# Tuning a minibinder against a horseshoe crab aggregation factor

The starting design is a 73-residue helical minibinder that lays its second and third helices against the hemagglutinin/amebocyte aggregation factor of Limulus polyphemus. All structures and binding outcomes here are computed, and none has been measured.

Target sequence: WVNDWDGALNFQCQLKDSIKTISSIHSNHHEDRRWNFGCERTLRDPSCYFTNYVNDWDKLLHFTCKSGEAIAGFNSYHDNRREDRRWKIYCCKDKNKCTDYRTCAWTGYVNSWDGDLHYTVPKDYVLTGVISEHDNHREDRRWKFQHCRLKNC

Starting design: NPESEYFAILIEVAFRNGLITPEVRDNMETSLEAIKRLESPELAAESRARFRDIYAEVLAEAAAEYERELARQ

The two are predicted to dock like this:
């Protein structure tokens, strides 16, 4: 796991990698999640950056990287009073790789409230976007992920 | 927001003119509906800008077709 309960999360894939797997478990006691990420070599000559925070406390998160970019990491911190997290996204653009919007797809919700989350990016695809919904009663989030085929261009 | 409403029109124009498949329409609509639900004006504007960038090609094609449809009336 890349974070402790209620702890800050800062994860980046190694250079030339992008996110392949996402795993998370929820604690009712902590009203928080621990996260883990796997990476895959998908890029050759990337230029990468972290966004600013992409969500407000307790509000919907919707974020997609720019055209041709893959998600290669996350930064997040927890606020105990709000029992929620704000997120930054690490986007990478390879000079010689492109995505095609025709190949992009959103998943359904990949976790139930308070449930374990496990997601694997399909072969030849990269993670490109996230949607997350917060529930104030459960103090948890459900997630959808967008993936797009990455190709040489 | 006027731009989000215009994007909704262009998605329908693209779909009825065979520029996008049902799957692409669903993907675009999922993003646009999430954007419309964003309460922060700044985050919504950023998400709209990314939507515009990602779908620039199809939005331009749909806009051109929309103008042709109007001219045929």
């Amino acid at each position: 796991w890349v974070n402790d309960w209620d702890g800050a999360l800062n994860f980046q894939c190694q250079l030339k990698d992008s996110i392949k797997t996402i795993s998370s478990i929820h604690s009712n006691h902590h009203e928080d999640r621990r996260w883990n990420f796997g990476c895959e070599r998908t890029l050759r000559d990337p230029s990468c950056y972290f966004t600013n925070y992409v969500n407000d406390w307790d509000k919907l998160l919707h974020f997609t990287c720019k055209s041709g970019e893959a998600i290669a990491g996350f930064n997040s911190y927890h606020d105990n009073r709000r029992e929620d997290r704000r997120w930054k996204i690490y986007c990478c653009k390879d000079k010689n790789k492109c995505t095609d919007y025709r190949t992009c797809a959103w998943t359904g919700y990949v976790n139930s409230w308070d449930g374990d989350l496990h997601y694997t990016v399909p072969k030849d695809y990269v993670l490109t976007g996230v949607i997350s919904e917060h529930d104030n009663h459960r103090e948890d989030r459900r997630w959808k992920f967008q993936h797009c085929r990455l190709k040489n261009c | 927001n006027p731009e989000s409403e215009y994007f909704a029109i262009l998605i329908e124009v693209a779909f009825r003119n065979g520029l996008i498949t049902p799957e692409v329409r669903d993907n675009m609509e999922t993003s646009l509906e999430a954007i419309k639900r964003l309460e922060s004006p700044e985050l919504a504007a950023e998400s709209r800008a990314r939507f515009r960038d990602i779908y620039a090609e199809v939005l331009a094609e749909a806009a051109a077709e929309y103008e042709r449809e109007l001219a045929r009336q």

On binder helix 2, Asn27, Thr30 and Ser31 gather around target Trp106, while Ala34 and Ile35 rest against target His62. In the following loop, Leu38 covers target Leu60 and His62, and Glu39 pairs with target Lys59. Helix 3 runs from target Val54 and Asn55 to Tyr101 and Arg102. Each step mutates the best design so far, called the parent, and is compared with it.

## The two contact helices

Step 1 combines S4T, F7L and L43M, and predicted binding is essentially unchanged. Binder positions 4 and 7 make no lasting target contact. On helix 3, Met43 touches target Val54 and Asn55 as leucine did and also reaches Asp56, to no evident benefit. The starting design remains the parent.

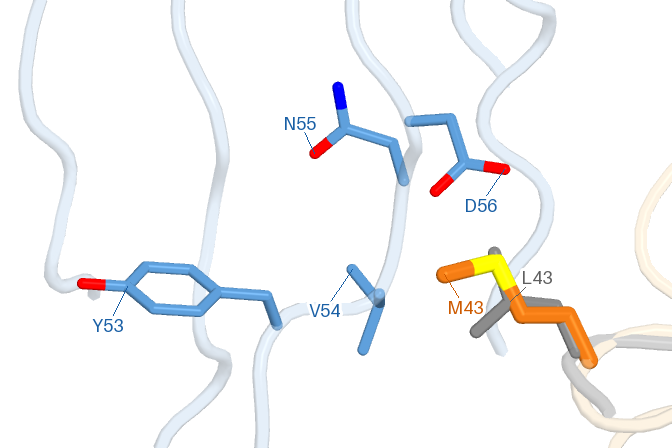
L43M beside target Tyr53, Val54, Asn55 and Asp56, with the old side chain gray, the new one orange and target residues blue. Each close-up shows one of several predicted models, with close polar atoms joined by dashes; the description keeps to bonds found in a majority of the models.

Step 2 makes A34L, I35Q, R50Y and Y55L. Predicted binding is far weaker, and the set is dropped. The replaced residues touched target His62, Ile131, Phe63 and Tyr101, so both helices are altered at once. The variant cannot be placed reliably, leaving no new contacts to show which mutation is responsible.

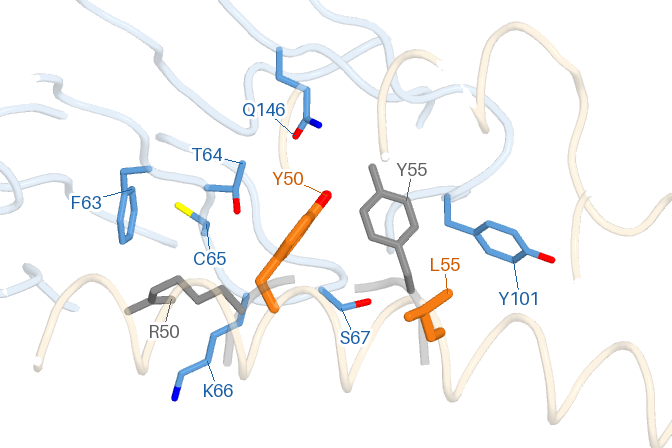
R50Y and Y55L with target Phe63 through Ser67, Tyr101 and Gln146.

## Helix 2 at target His62 and Trp106

Step 3 is S31D alone, and it makes predicted binding far stronger. Serine hydrogen-bonded only to target Trp106. Aspartate keeps that bond, lies against the ring and also bonds to target His62, although binder Asn27 gives up a bond to Trp106. A carboxylate can accept hydrogen bonds from both rings, and this bridge probably explains the gain. The Asp31 design becomes the parent.

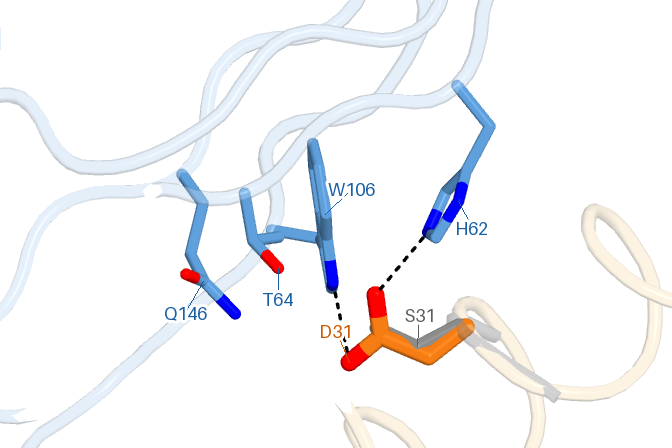
S31D among target His62, Thr64, Trp106 and Gln146.

With V24W, T30L and A34F, step 4 gives much weaker predicted binding and is discarded. Binder Trp24 adds a bond to the backbone of target Tyr101, Leu30 stays on target Trp106, and Phe34 extends alanine's contacts to target Leu60, Glu133 and Lys144. However, binder Asp31 loses its bond to Trp106. The added bulk may shift the helix enough to spoil the bridge.

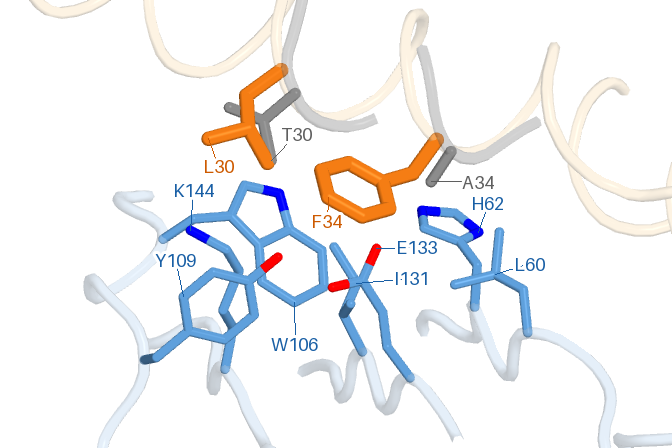
A34F and T30L with target Leu60, His62, Trp106, Ile131, Glu133 and Lys144.

Step 5 tries T30I, D31S and R37E. Predicted binding falls sharply, so the parent stands. Binder Ile30 still touches target Trp106, but Ser31 lacks the bond to target His62, and Glu37 replaces a salt bridge to target Glu133 with a like charge. Undoing step 3 could account for much of the loss by itself.

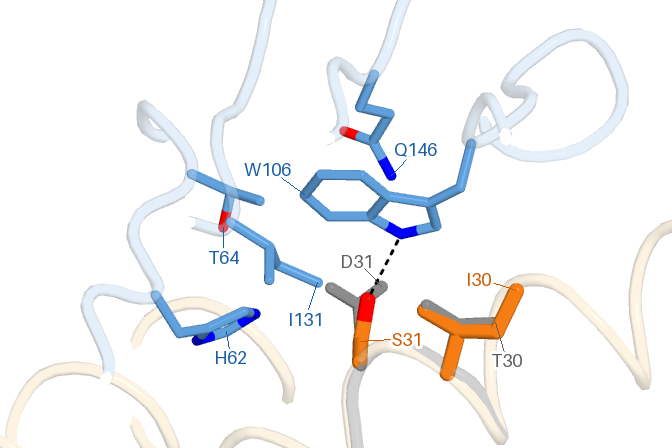
D31S and T30I near target His62, Trp106 and Ile131.

## Helix 3 and the face of helix 2

In step 6, I54Y greatly weakens predicted binding and is not kept. On helix 3, isoleucine only grazed target Thr64, Cys65, Ser67 and Tyr101. Tyrosine presses against target Thr64, Lys66, Ser67 and Cys148 and hydrogen-bonds to Thr128 and Gln146. Meanwhile, binder Val24 and Asn27 lose touch with target Arg102 and Ala105, respectively. The ring may win its contacts by wedging helix 2 out of place.

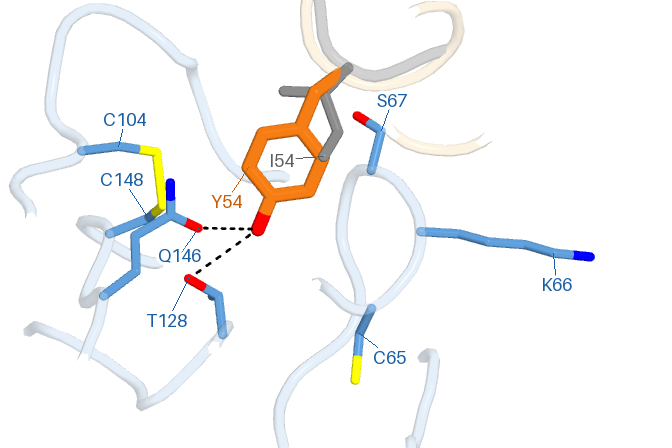
I54Y among target Lys66, Ser67, Thr128, Gln146 and Cys148.

Step 7 brings A34V, I35Y and E57W, and predicted binding is far weaker. Binder Val34 and Tyr35 still meet target His62, but binder Leu38 no longer does, which suggests crowding. Trp57 also forfeits glutamate's salt bridge to target Arg102 and hardly engages the surface. Either effect could matter, and the parent is retained.

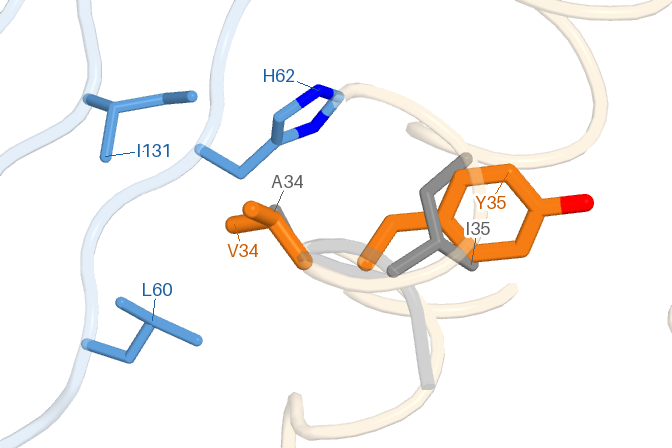
A34V and I35Y with target Leu60, His62 and Ile131.

Step 8 introduces E23Q, D31N, R37K and D53E, which weaken predicted binding and are set aside. Binder position 23 stays out of contact, Lys37 lacks the salt bridge to target Glu133, and Glu53 keeps the bond to the backbone of target Ser67. Binder Asn31 still bonds to both rings. A neutral amide may hold them less firmly than a carboxylate, but this step does not isolate that effect.

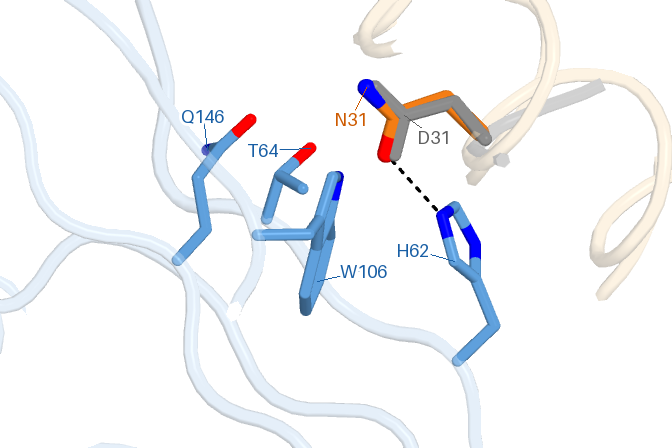
D31N with target His62, Thr64, Trp106 and Gln146.

## Helix 3 and its neighbors near target Tyr101

Step 9 makes F7L, L19I, K36M and Y55S, and predicted binding is stronger. Binder positions 7 and 36 have no persistent target contact. In the loop before helix 2, Ile19 gains a backbone hydrogen bond to target Arg102. Binder Ser55 still touches target Tyr101, and binder Met28 takes over from Val24 against that ring. The smaller residue may let this end settle differently, though the credit belongs to the group. All four mutations enter the parent.

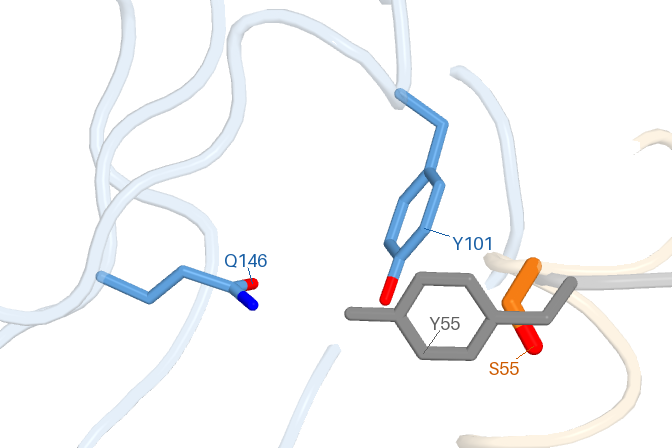
Y55S with target Tyr101 and Gln146.

D31Y, S47H and I54V, in step 10, leave predicted binding much weaker and are rejected. In the parent, Asp31 and Ser47 both bond to target His62, while Ile54 touches target Ser67 and Tyr101. No dependable pose emerges for the variant, but replacing two small partners of His62 with rings is a plausible cause.

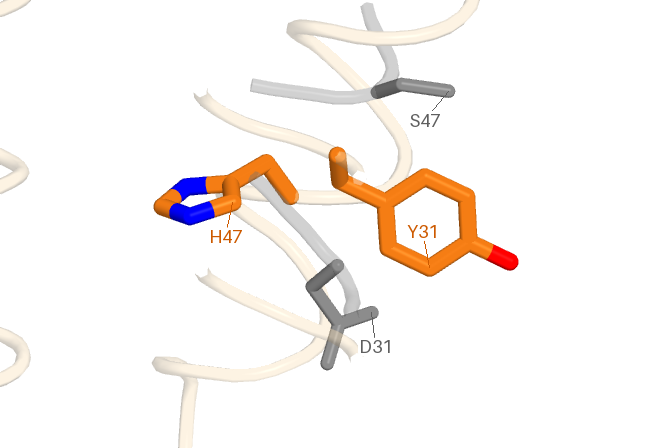
D31Y and S47H, with the parent superimposed on the variant's pose.

Step 11 combines S4N, I54V and A60R, and predicted binding strengthens. Of these binder positions, only 54 makes steady contact: valine keeps target Tyr101 and trades Ser67 for Lys66. Binder Asn27 also switches its hydrogen bonds from the backbone of target Cys104 and Trp106 to the side chains of Trp106 and Gln146. Valine may fit more easily, though its effect is not isolated. All three mutations carry forward.

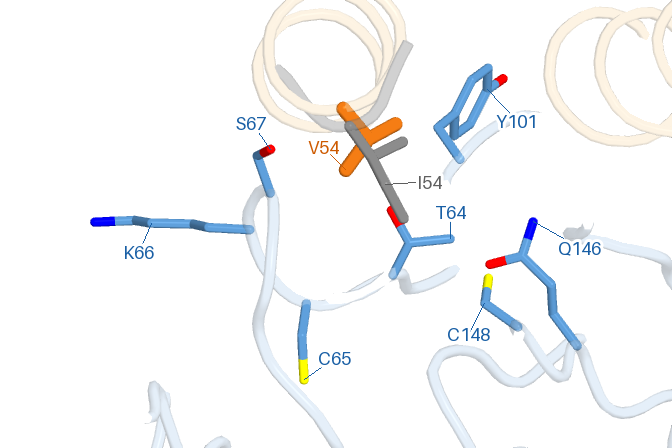
I54V with target Thr64 through Ser67, Tyr101 and Gln146.

## From the connecting loop along both helices

Step 12 tests R37G, L43I, D53E and V54Q. The result is weaker predicted binding, so the parent stays. Binder Gly37 loses the salt bridge to target Glu133 and may loosen the helix, while Ile43 keeps target Asp56 but leaves Val54 and Asn55. Binder Glu53 adds contact with target Lys66, and Gln54 bonds to target Gln146, but these gains apparently do not compensate.

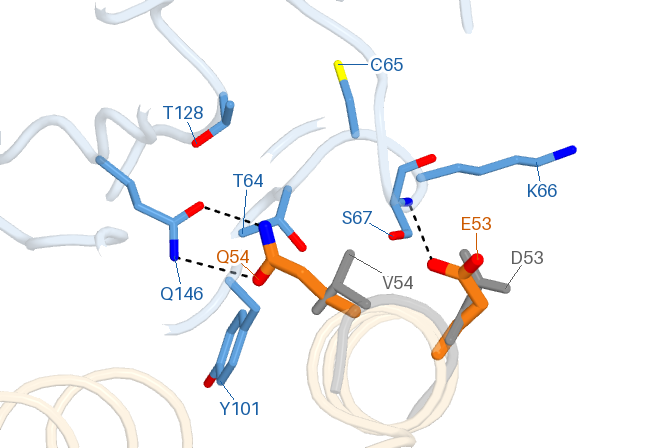
V54Q and D53E near target Thr64, Lys66, Ser67, Tyr101 and Gln146.

After L38M, E39D, L43N and S55I in step 13, predicted binding is far weaker, and none is kept. Binder Asp39 preserves the salt bridge to target Lys59, and Asn43 bonds to target Asp56 but leaves target Val54. Binder Met38 merely brushes target Leu60 and His62, Ile55 loses target Tyr101, and Ile19 loses its bond to target Arg102. Looser packing at both ends is a likely explanation.

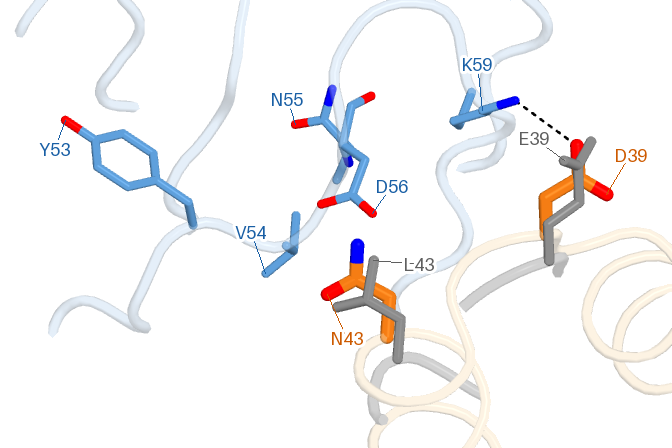
L43N and E39D with target Tyr53 through Asp56 and Lys59.

Step 14, the single mutation R37F, leaves predicted binding about level, and the parent keeps arginine. Phenylalanine gives up the salt bridge to target Glu133 and most of the contact with target Leu60. That salt bridge therefore seems dispensable, and its loss alone is unlikely to explain steps 5, 8 and 12.

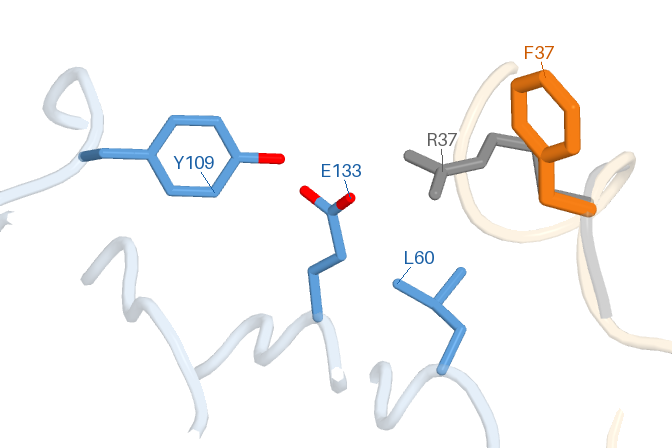
R37F with target Leu60, Tyr109 and Glu133.

Step 15 makes G18Y, D31L and S55Y. Predicted binding drops steeply, and the parent is unchanged. Binder Gly18, in a loop, had no lasting contact, and Tyr55 reverses a mutation from step 9. Without a trustworthy pose the cause is uncertain, but a leucine side chain cannot form Asp31's bonds to target His62 and Trp106.

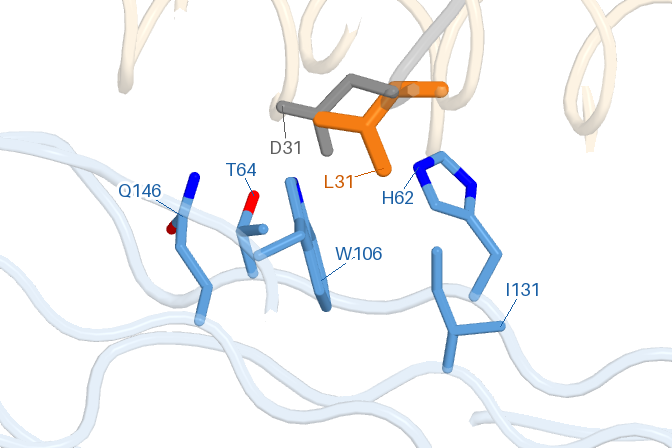
D31L with target His62, Thr64, Trp106, Ile131 and Gln146.

## The whole interface

The best design is the one from step 11, carrying S4N, F7L, L19I, S31D, K36M, I54V, Y55S and A60R. Its predicted binding is far stronger than the starting design's, and its interface is modelled with confidence.

Final design: NPENEYLAILIEVAFRNGIITPEVRDNMETDLEAIMRLESPELAAESRARFRDVSAEVLREAAAEYERELARQ

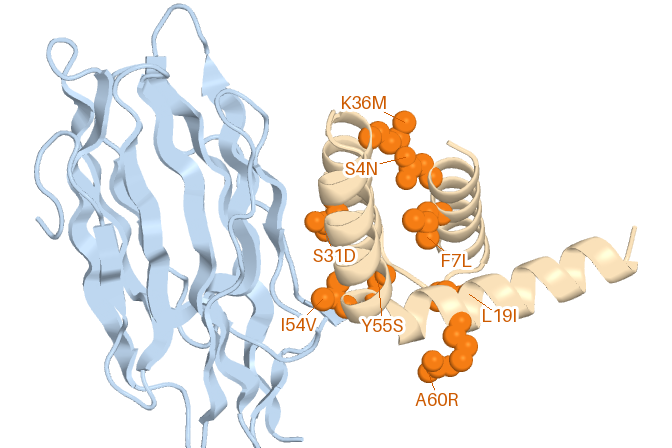
The final complex, with the target pale blue, the binder pale orange and side chains that differ from the start as orange spheres.

Above all, the predictions favor aspartate at binder position 31, bridging target His62 and Trp106. It is the only gain traced to a single mutation, and every variant replacing it fares worse, although each carries other mutations too. The favored design surrounds it with polar Asn27 and Ser47 and compact Thr30 and Ala34.

Toward target Tyr101, the predictions favor a small aliphatic residue at binder position 54, with Ser55 and Ile19 also present in the best design. At the other end, they favor keeping binder Leu38 on target Leu60 and His62, and leucine or methionine at binder position 43 against target Val54. These preferences rest mostly on grouped mutations. Binder position 37 appears not to need its charge.

The changes to avoid, by these predictions, are tyrosine at binder position 54 and, less certainly, added bulk around positions 34 and 35. Large side chains at 34 and 54 can collect new contacts while predicted binding weakens, so judge each one by what its neighbors lose as well.